# Fitting a minibinder to shikimate kinase

The binder covers a patch of shikimate kinase from Bacillaceae made of several helices and the loops between them, where aromatic and aliphatic side chains lie among serines and charged residues. All structures here are predictions, and every binding outcome is inferred from them without measurement.

Target sequence: MRTIFLIGFMGCGKTTVGRLLAEELGLGFIDTDLEIENKAQKSISRIFLEEGEKRFRELETSLINEIAGKEMVVATGGGAILKEMNRQTMKKTGMVIFLEASEEEIAKRLANDETRPLLAGDKQKEIKERLAARLPLYHAASHTQIPVDGKAPETIVKEIAGWLKQA

Starting binder, 78 residues: MKPKDYTKEQLLEEIKELYEKNGVMDNPDIQAYYNDLDKKDRKELVKILEALIEASEYSIEYFLDFVLEQAEEFRKKQ

The predicted pose of the binder on its target:
Amino acid sequence: MRTIFLIGFMGCGKTTVGRLLAEELGLGFIDTDLEIENKAQKSISRIFLEEGEKRFRELETSLINEIAGKEMVVATGGGAILKEMNRQTMKKTGMVIFLEASEEEIAKRLANDETRPLLAGDKQKEIKERLAARLPLYHAASHTQIPVDGKAPETIVKEIAGWLKQA
Amino acid sequence: MKPKDYTKEQLLEEIKELYEKNGVMDNPDIQAYYNDLDKKDRKELVKILEALIEASEYSIEYFLDFVLEQAEEFRKKQ
């Protein structure tokens, strides 16, 4: 089985779905943001502040290239699809699944996120504008999209596994 | 104009505009953090604004996480 890349906007459930999918398939799991932080020994926010975006993008591309072709499930950072080289690597070497959440679903999931109570407030306009701007890139980078609205993570995992059997 | 070309007052206004544009200024902890930014020197504010712009251009997730991390660090020191 080739590398399985999960892409999608924040709140779509990449990490939760990715861990469950990896368990279902008997594969390893990596979250690229967490791996970058572990390798750099600092948070991504600290990398941006101290070393700049270009350094973060270098680390992200290097990690994607390292992972490409390995049998594992990979949850990607939300901006990984911005760089065409990353889109090309993922699409050539793996199977790329876009977890598609509506702006309303993203807003609901963020509002219900007990780990981020500091984000209380109406984010729907910002989410709508950013999602609309990114949607063409998600489509261009992916082999398929799986709608996530109103679905439990286990249901999404079963849909992905079903698609993988047909692909 | 780049952040390094701004006065301290311009840097604070740009940070405020970014927070408002991305819908985070209504949060009381973020407001408290923002109001304390006038205690930082200009060079610190340049770094903060540059990081905010870059994070925002990269993804809303990274912008939100940056702002949350800063506000949480500030809150813990109170």
């Amino acid at each position: 089985m080739r590398t399985i890349f999960l892409i999608g906007f924040m709140g779509c459930g990449k990490t939760t779905v990715g861990r469950l999918l990896a368990e279902e398939l008997g594969l390893g799991f990596i979250d690229t943001d967490l791996e970058i932080e572990n390798k750099a020994q600092k948070s991504i926010s600290r990398i941006f502040l101290e070393e700049g975006e270009k350094r973060f993008r270098e680390l992200e591309t290097s990690l994607i290239n390292e992972i490409a072709g390995k049998e594992m499930v990979v949850a990607t950072g939300g901006g990984a699809i911005l760089k065409e080289m990353n889109r090309q690597t993922m699409k050539k070497t793996g199977m790329v699944i876009f977890l598609e959440a509506s702006e309303e679903e993203i807003a609901k999931r963020l509002a219900n996120d007990e780990t981020r109570p500091l984000l209380a407030g109406d984010k729907q306009k910002e989410i709508k504008e950013r999602l609309a701007a990114r949607l063409p890139l998600y489509h261009a980078a992916s082999h398929t999209q799986i709608p996530v609205d109103g679905k439990a993570p286990e249901t999404i995992v079963k849909e992905i596994a079903g698609w993988l059997k047909q692909a | 104009m780049k952040p390094k070309d701004y006065t301290k007052e311009q840097l604070l206004e740009e940070i405020k505009e970014l927070y408002e544009k991305n819908g985070v200024m209504d949060n009381p902890d973020i407001q408290a953090y923002y109001n304390d930014l006038d205690k930082k020197d200009r060079k610190e504010l340049v770094k903060i604004l540059e990081a905010l712009i870059e994070a925002s251009e990269y993804s809303i997730e990274y912008f939100l996480d940056f702002v949350l991390e800063q506000a949480e660090e500030f809150r813990k020191k109170q």

The binder meets the target mainly through its helices 3 and 4. Each round changes the reference, the best design so far.

## Round 1

Problem: What does E50R, in binder helix 3, do to the starting design?

Solution: The variant is predicted to bind more tightly and becomes the reference. E50 has no steady target contact, and R50 only grazes target L49. Elsewhere, binder E61 gains packing and a salt bridge with target R116, so the benefit may be indirect.

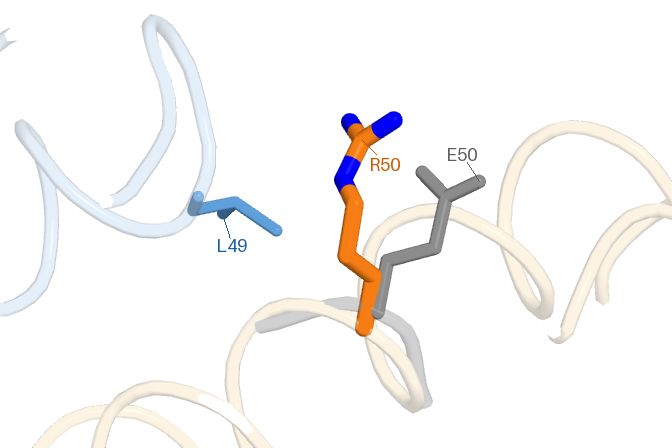
E50R near target L49, with the old side chain gray, the new one orange and target residues blue. In every panel, a dashed line is a polar contact in that particular model; the text follows the consensus of the predictions, so the two can differ.

## Round 2

Problem: How do A51V and E54L, both in helix 3, fare together?

Solution: Predicted binding is much weaker, and the reference stays. Binder A51 lies against target F48 and L49, while E54 packs on target F48 and E53 and hydrogen-bonds to the E53 backbone. The variant cannot be placed reliably. Valine may crowd the site, and leucine's side chain cannot hydrogen-bond, but their effects are not separable.

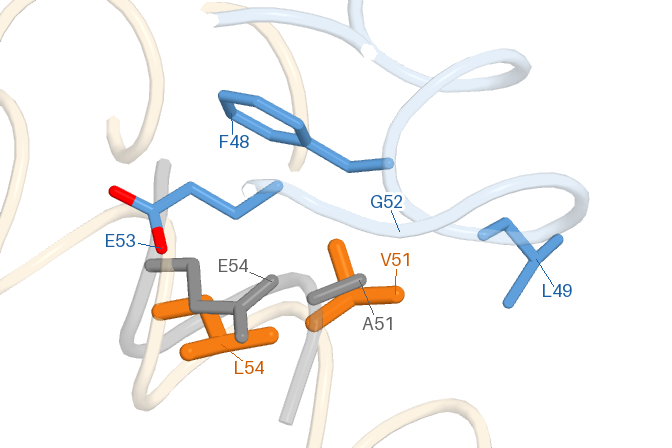
A51V and E54L with target F48, L49, G52 and E53.

## Round 3

Problem: What follows from Q70F in helix 4?

Solution: This design is predicted to bind more tightly, so F70 is carried forward. Glutamine only brushes target R46 and L49, whereas phenylalanine packs against both and against S45. The ring probably helps by covering the leucine and the nonpolar stretch of the arginine.

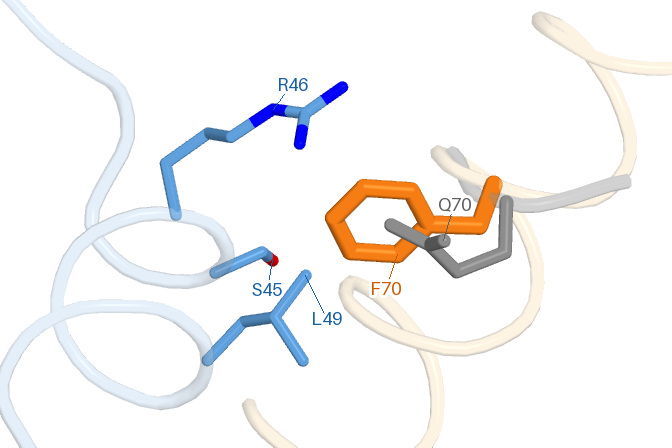
Q70F with target S45, R46 and L49.

## Round 4

Problem: What is the effect of D26E, in a binder loop?

Solution: Predicted binding is about the same, and D26 stays. Aspartate has no lasting target contact, and the longer glutamate, with the same charge, just skims target A120.

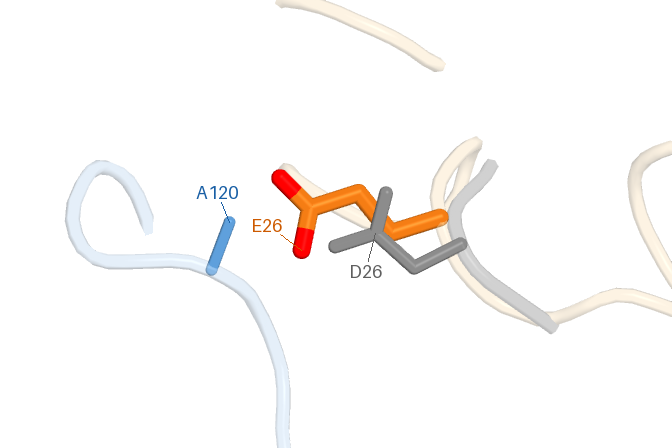
D26E near target A120.

## Round 5

Problem: How does R50W, in helix 3, compare with the reference?

Solution: The variant is predicted to bind more weakly and is set aside. In the current reference, R50 hydrogen-bonds to the backbone of target F48 and L49, while tryptophan finds no steady contact. Binder E57 also loses its backbone hydrogen bond to target R134, and binder L68 leaves target P117. A long, flexible hydrogen-bond donor seems to suit this spot better than a rigid ring.

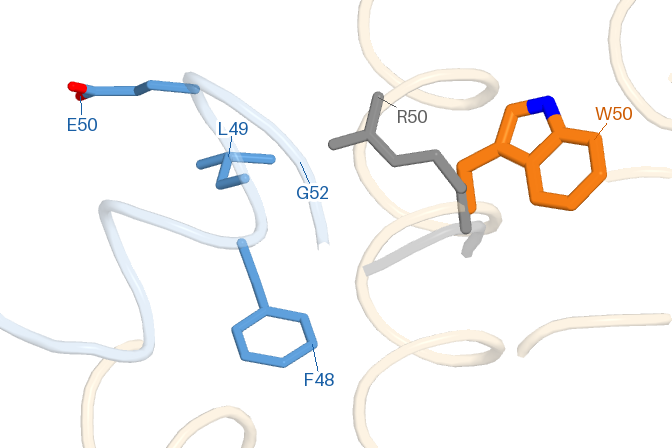
R50W with target F48, L49, E50 and G52.

## Round 6

Problem: What happens with I48L in helix 3?

Solution: The prediction is essentially unchanged, so I48 remains. Both isomers make only glancing contact with target L49, which may explain why moving the branch point matters little.

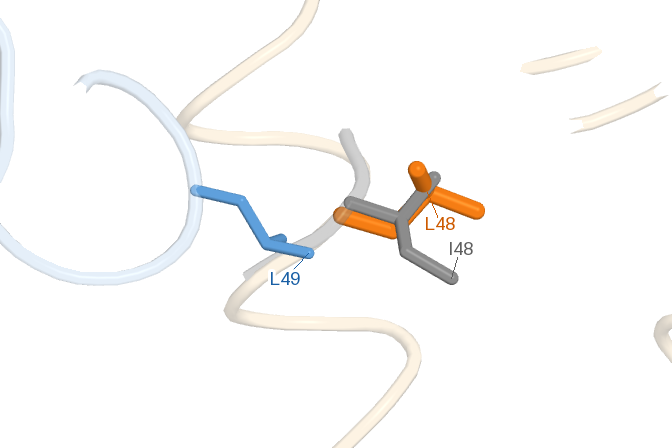
I48L near target L49.

## Round 7

Problem: What comes of pairing D26E in the loop with E61D in helix 4?

Solution: The pair is predicted to bind about as tightly as the reference, which stands. Neither acid at binder position 26 holds a target contact. D61 still packs on target M10 but loses the packing and salt bridge that E61 makes with target R116, suggesting that this bridge is dispensable.

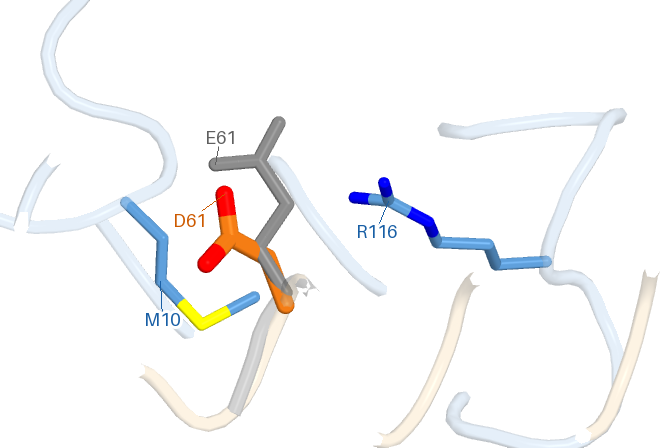
E61D with target M10 and R116.

## Round 8

Problem: How does A51I in helix 3 fare?

Solution: It is predicted to bind far more weakly, and A51 is kept. Isoleucine still packs on target F48 and L49, but its neighbours suffer. Binder E54 loses its hydrogen bond to the target E53 backbone, A55 leaves target F48, and S56 loses a hydrogen bond to target R130. New contacts with target K123, L118 and I44 appear elsewhere. The larger, branched side chain probably wedges helix 3 out of position.

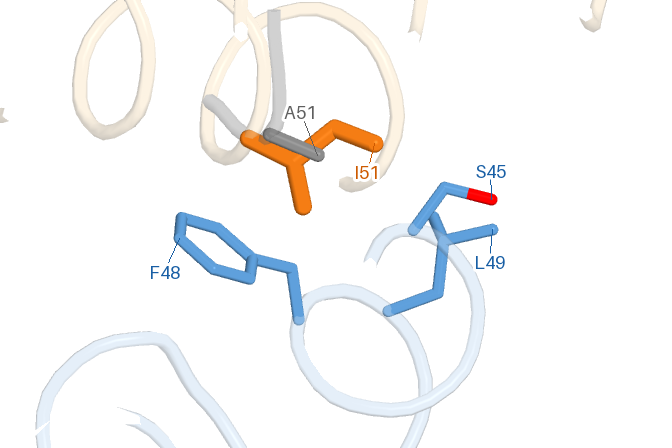
A51I with target S45, F48 and L49.

## Round 9

Problem: What does F66D do in helix 4?

Solution: Much weaker binding is predicted, so the change is dropped. Binder F66 packs on target S45 and L49, and its backbone hydrogen-bonds to S45. With aspartate, no dependable arrangement of the complex emerges. Losing the ring and putting a charge beside a leucine are plausible causes.

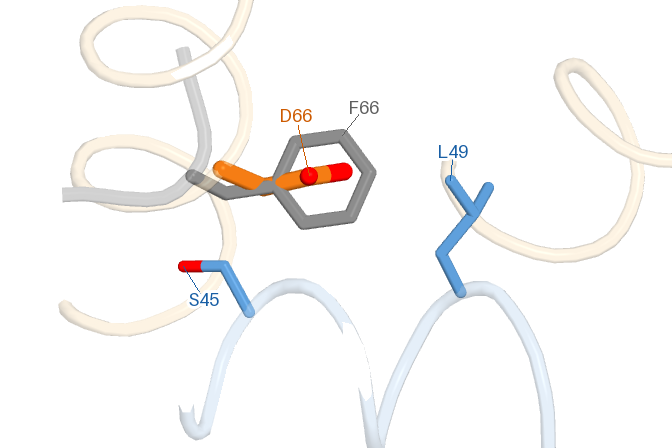
F66D with target S45 and L49.

## Round 10

Problem: What is the result of E61R with E69D, both in helix 4?

Solution: The variant is predicted to bind much more weakly and is discarded. R61 still packs on target M10 and R116, but the salt bridge to R116 gives way to two nearby positive charges. Binder E69 hydrogen-bonds to target S43 and S45, while the shorter D69 reaches only S45. Either change could contribute.

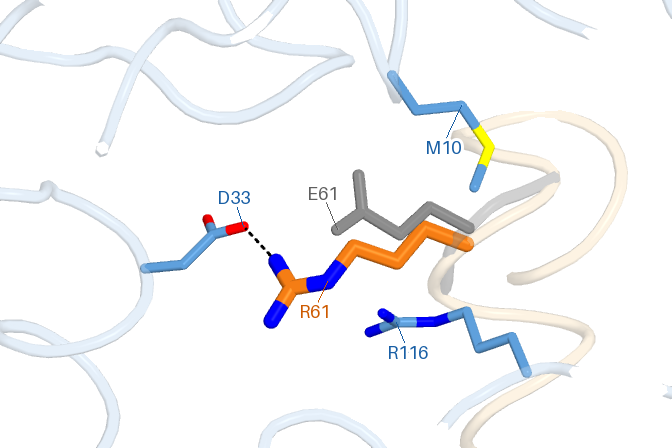
E61R with target M10, D33 and R116.

## Round 11

Problem: How do R50W in helix 3 and F70V in helix 4 combine?

Solution: Predicted binding is far weaker, leaving the reference in place. The changes remove the arginine that bonds to the target F48 and L49 backbone and the ring that covers target S45, R46 and L49. The variant's placement is too uncertain to read new contacts. R50W alone costs less, which suggests that the small valine adds to the loss.

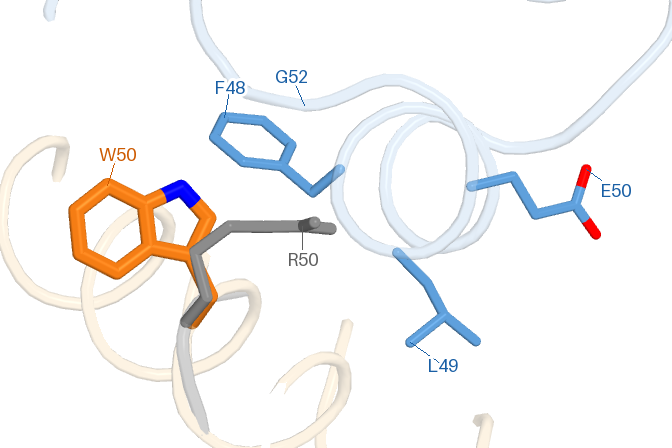
R50W, laid onto the earlier design's pose, with target F48, L49, E50 and G52.

## Round 12

Problem: What happens when helix 4 carries D65T and E73W?

Solution: The pair is predicted to bind more weakly and is not kept. Salt bridges from binder D65 to target R116 and from binder E73 to target R46 dwindle to faint contacts. Binder N27, I30 and L68 now pack on target L118, with L68 leaving target P117. Lost charge pairing may explain the outcome, but neither change is isolated.

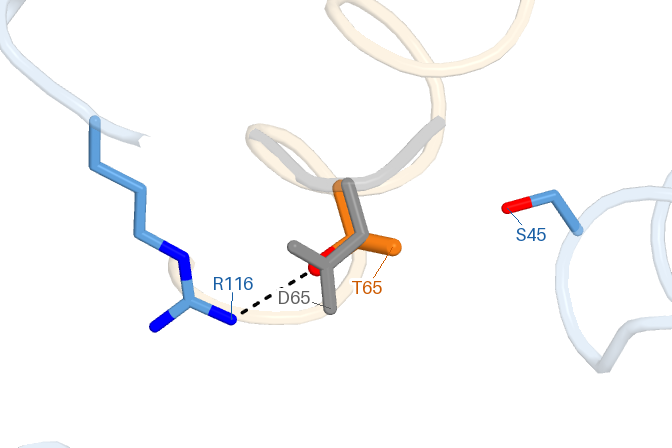
D65T with target S45 and R116.

## Round 13

Problem: How does F66Y in helix 4 compare?

Solution: Predicted binding hardly moves, and F66 stays. Tyrosine still packs on target S45, though the backbone hydrogen bond to it and the packing on target L49 disappear. Set beside F66D, this suggests that an aromatic ring matters more than those particular contacts.

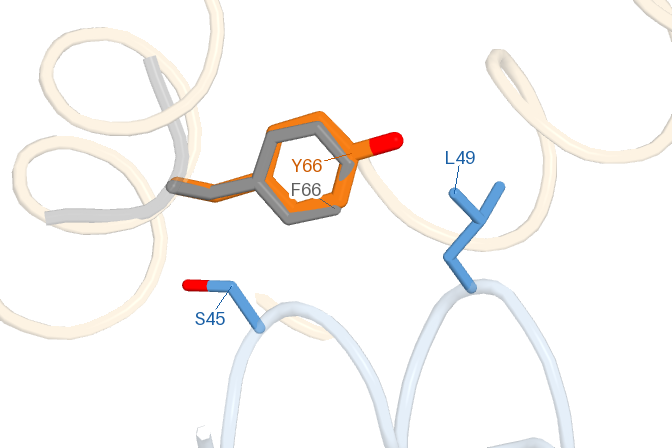
F66Y with target S45 and L49.

## Round 14

Problem: What follows from A55T in helix 3 with D65N in helix 4?

Solution: The variant is predicted to bind more tightly, and both changes enter the reference. T55 packs on target F48, as alanine does. N65 gives up the salt bridge to target R116 and only brushes target S45, while binder L68 loses its packing on target P117. These contacts do not explain the gain, and neither change can take the credit alone.

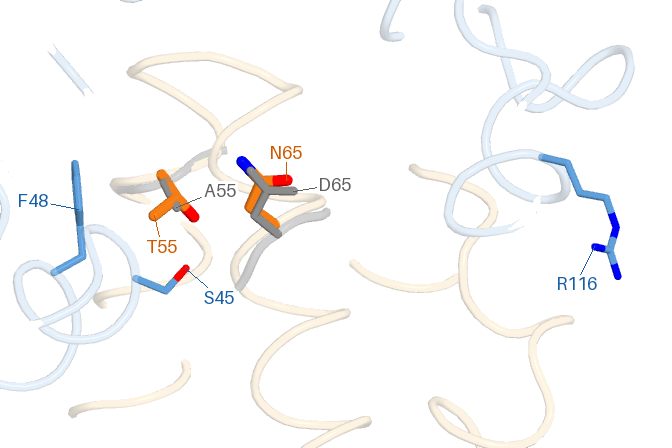
A55T and D65N with target S45, F48 and R116.

## Round 15

Problem: What does E61D in helix 4 do on its own?

Solution: It is predicted to bind about as tightly, so E61 remains. In this reference E61 packs only on target M10, as does D61. Binder I60 loses contact with target F9, and binder L64 with target M10, at no clear cost.

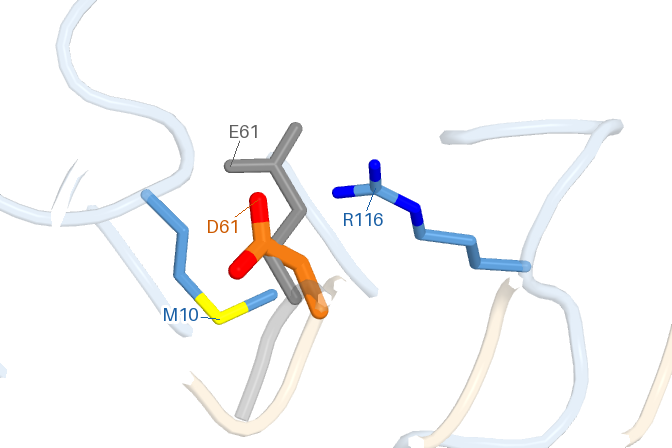
E61D with target M10 and R116.

## The final design

The best design comes from round 14 and carries E50R, A55T, D65N and Q70F. It is predicted to bind much more tightly than the start, with a confidently modelled interface.

Final binder: MKPKDYTKEQLLEEIKELYEKNGVMDNPDIQAYYNDLDKKDRKELVKILRALIETSEYSIEYFLNFVLEFAEEFRKKQ

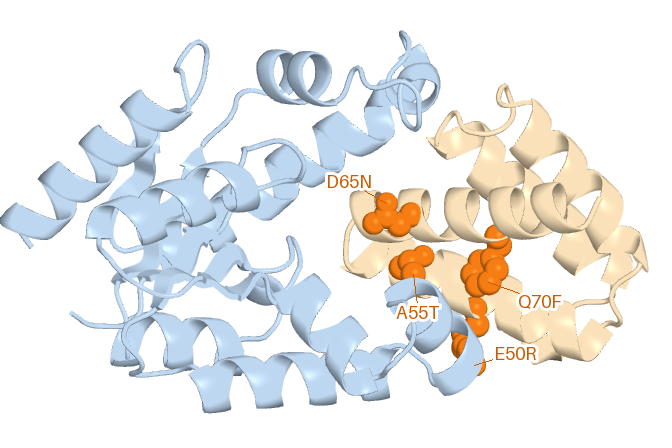
The final complex, with the target pale blue, the binder pale orange and side chains that differ from the start as orange spheres.

## What this target wants

The predictions favor close packing around target S45, F48 and L49. That means a small alanine at binder position 51, phenylalanine or tyrosine at 66, and phenylalanine at 70. Arginine at 50 can bond to the target backbone beside this patch. Threonine at 55 and asparagine at 65 are favored as a pair.

Binder Y58 and Y62, never varied, pack on target F48 and F56 and hydrogen-bond to target E60 and D33, respectively. Binder I60 and L64 cover target M10, and the binder backbone at 56 to 58 bonds to target R130 and R134. Binder E54 bonds to the target E53 backbone, E69 to target S43 and S45, and E73 pairs with target R46, though these three acids are changed only alongside other positions.

The predictions tolerate conservative changes at binder positions 26, 48 and 61, and do not require a salt bridge to target R116. They disfavor isoleucine at 51, aspartate at 66 and tryptophan at 50, along with the pairs A51V with E54L, E61R with E69D, R50W with F70V, and D65T with E73W.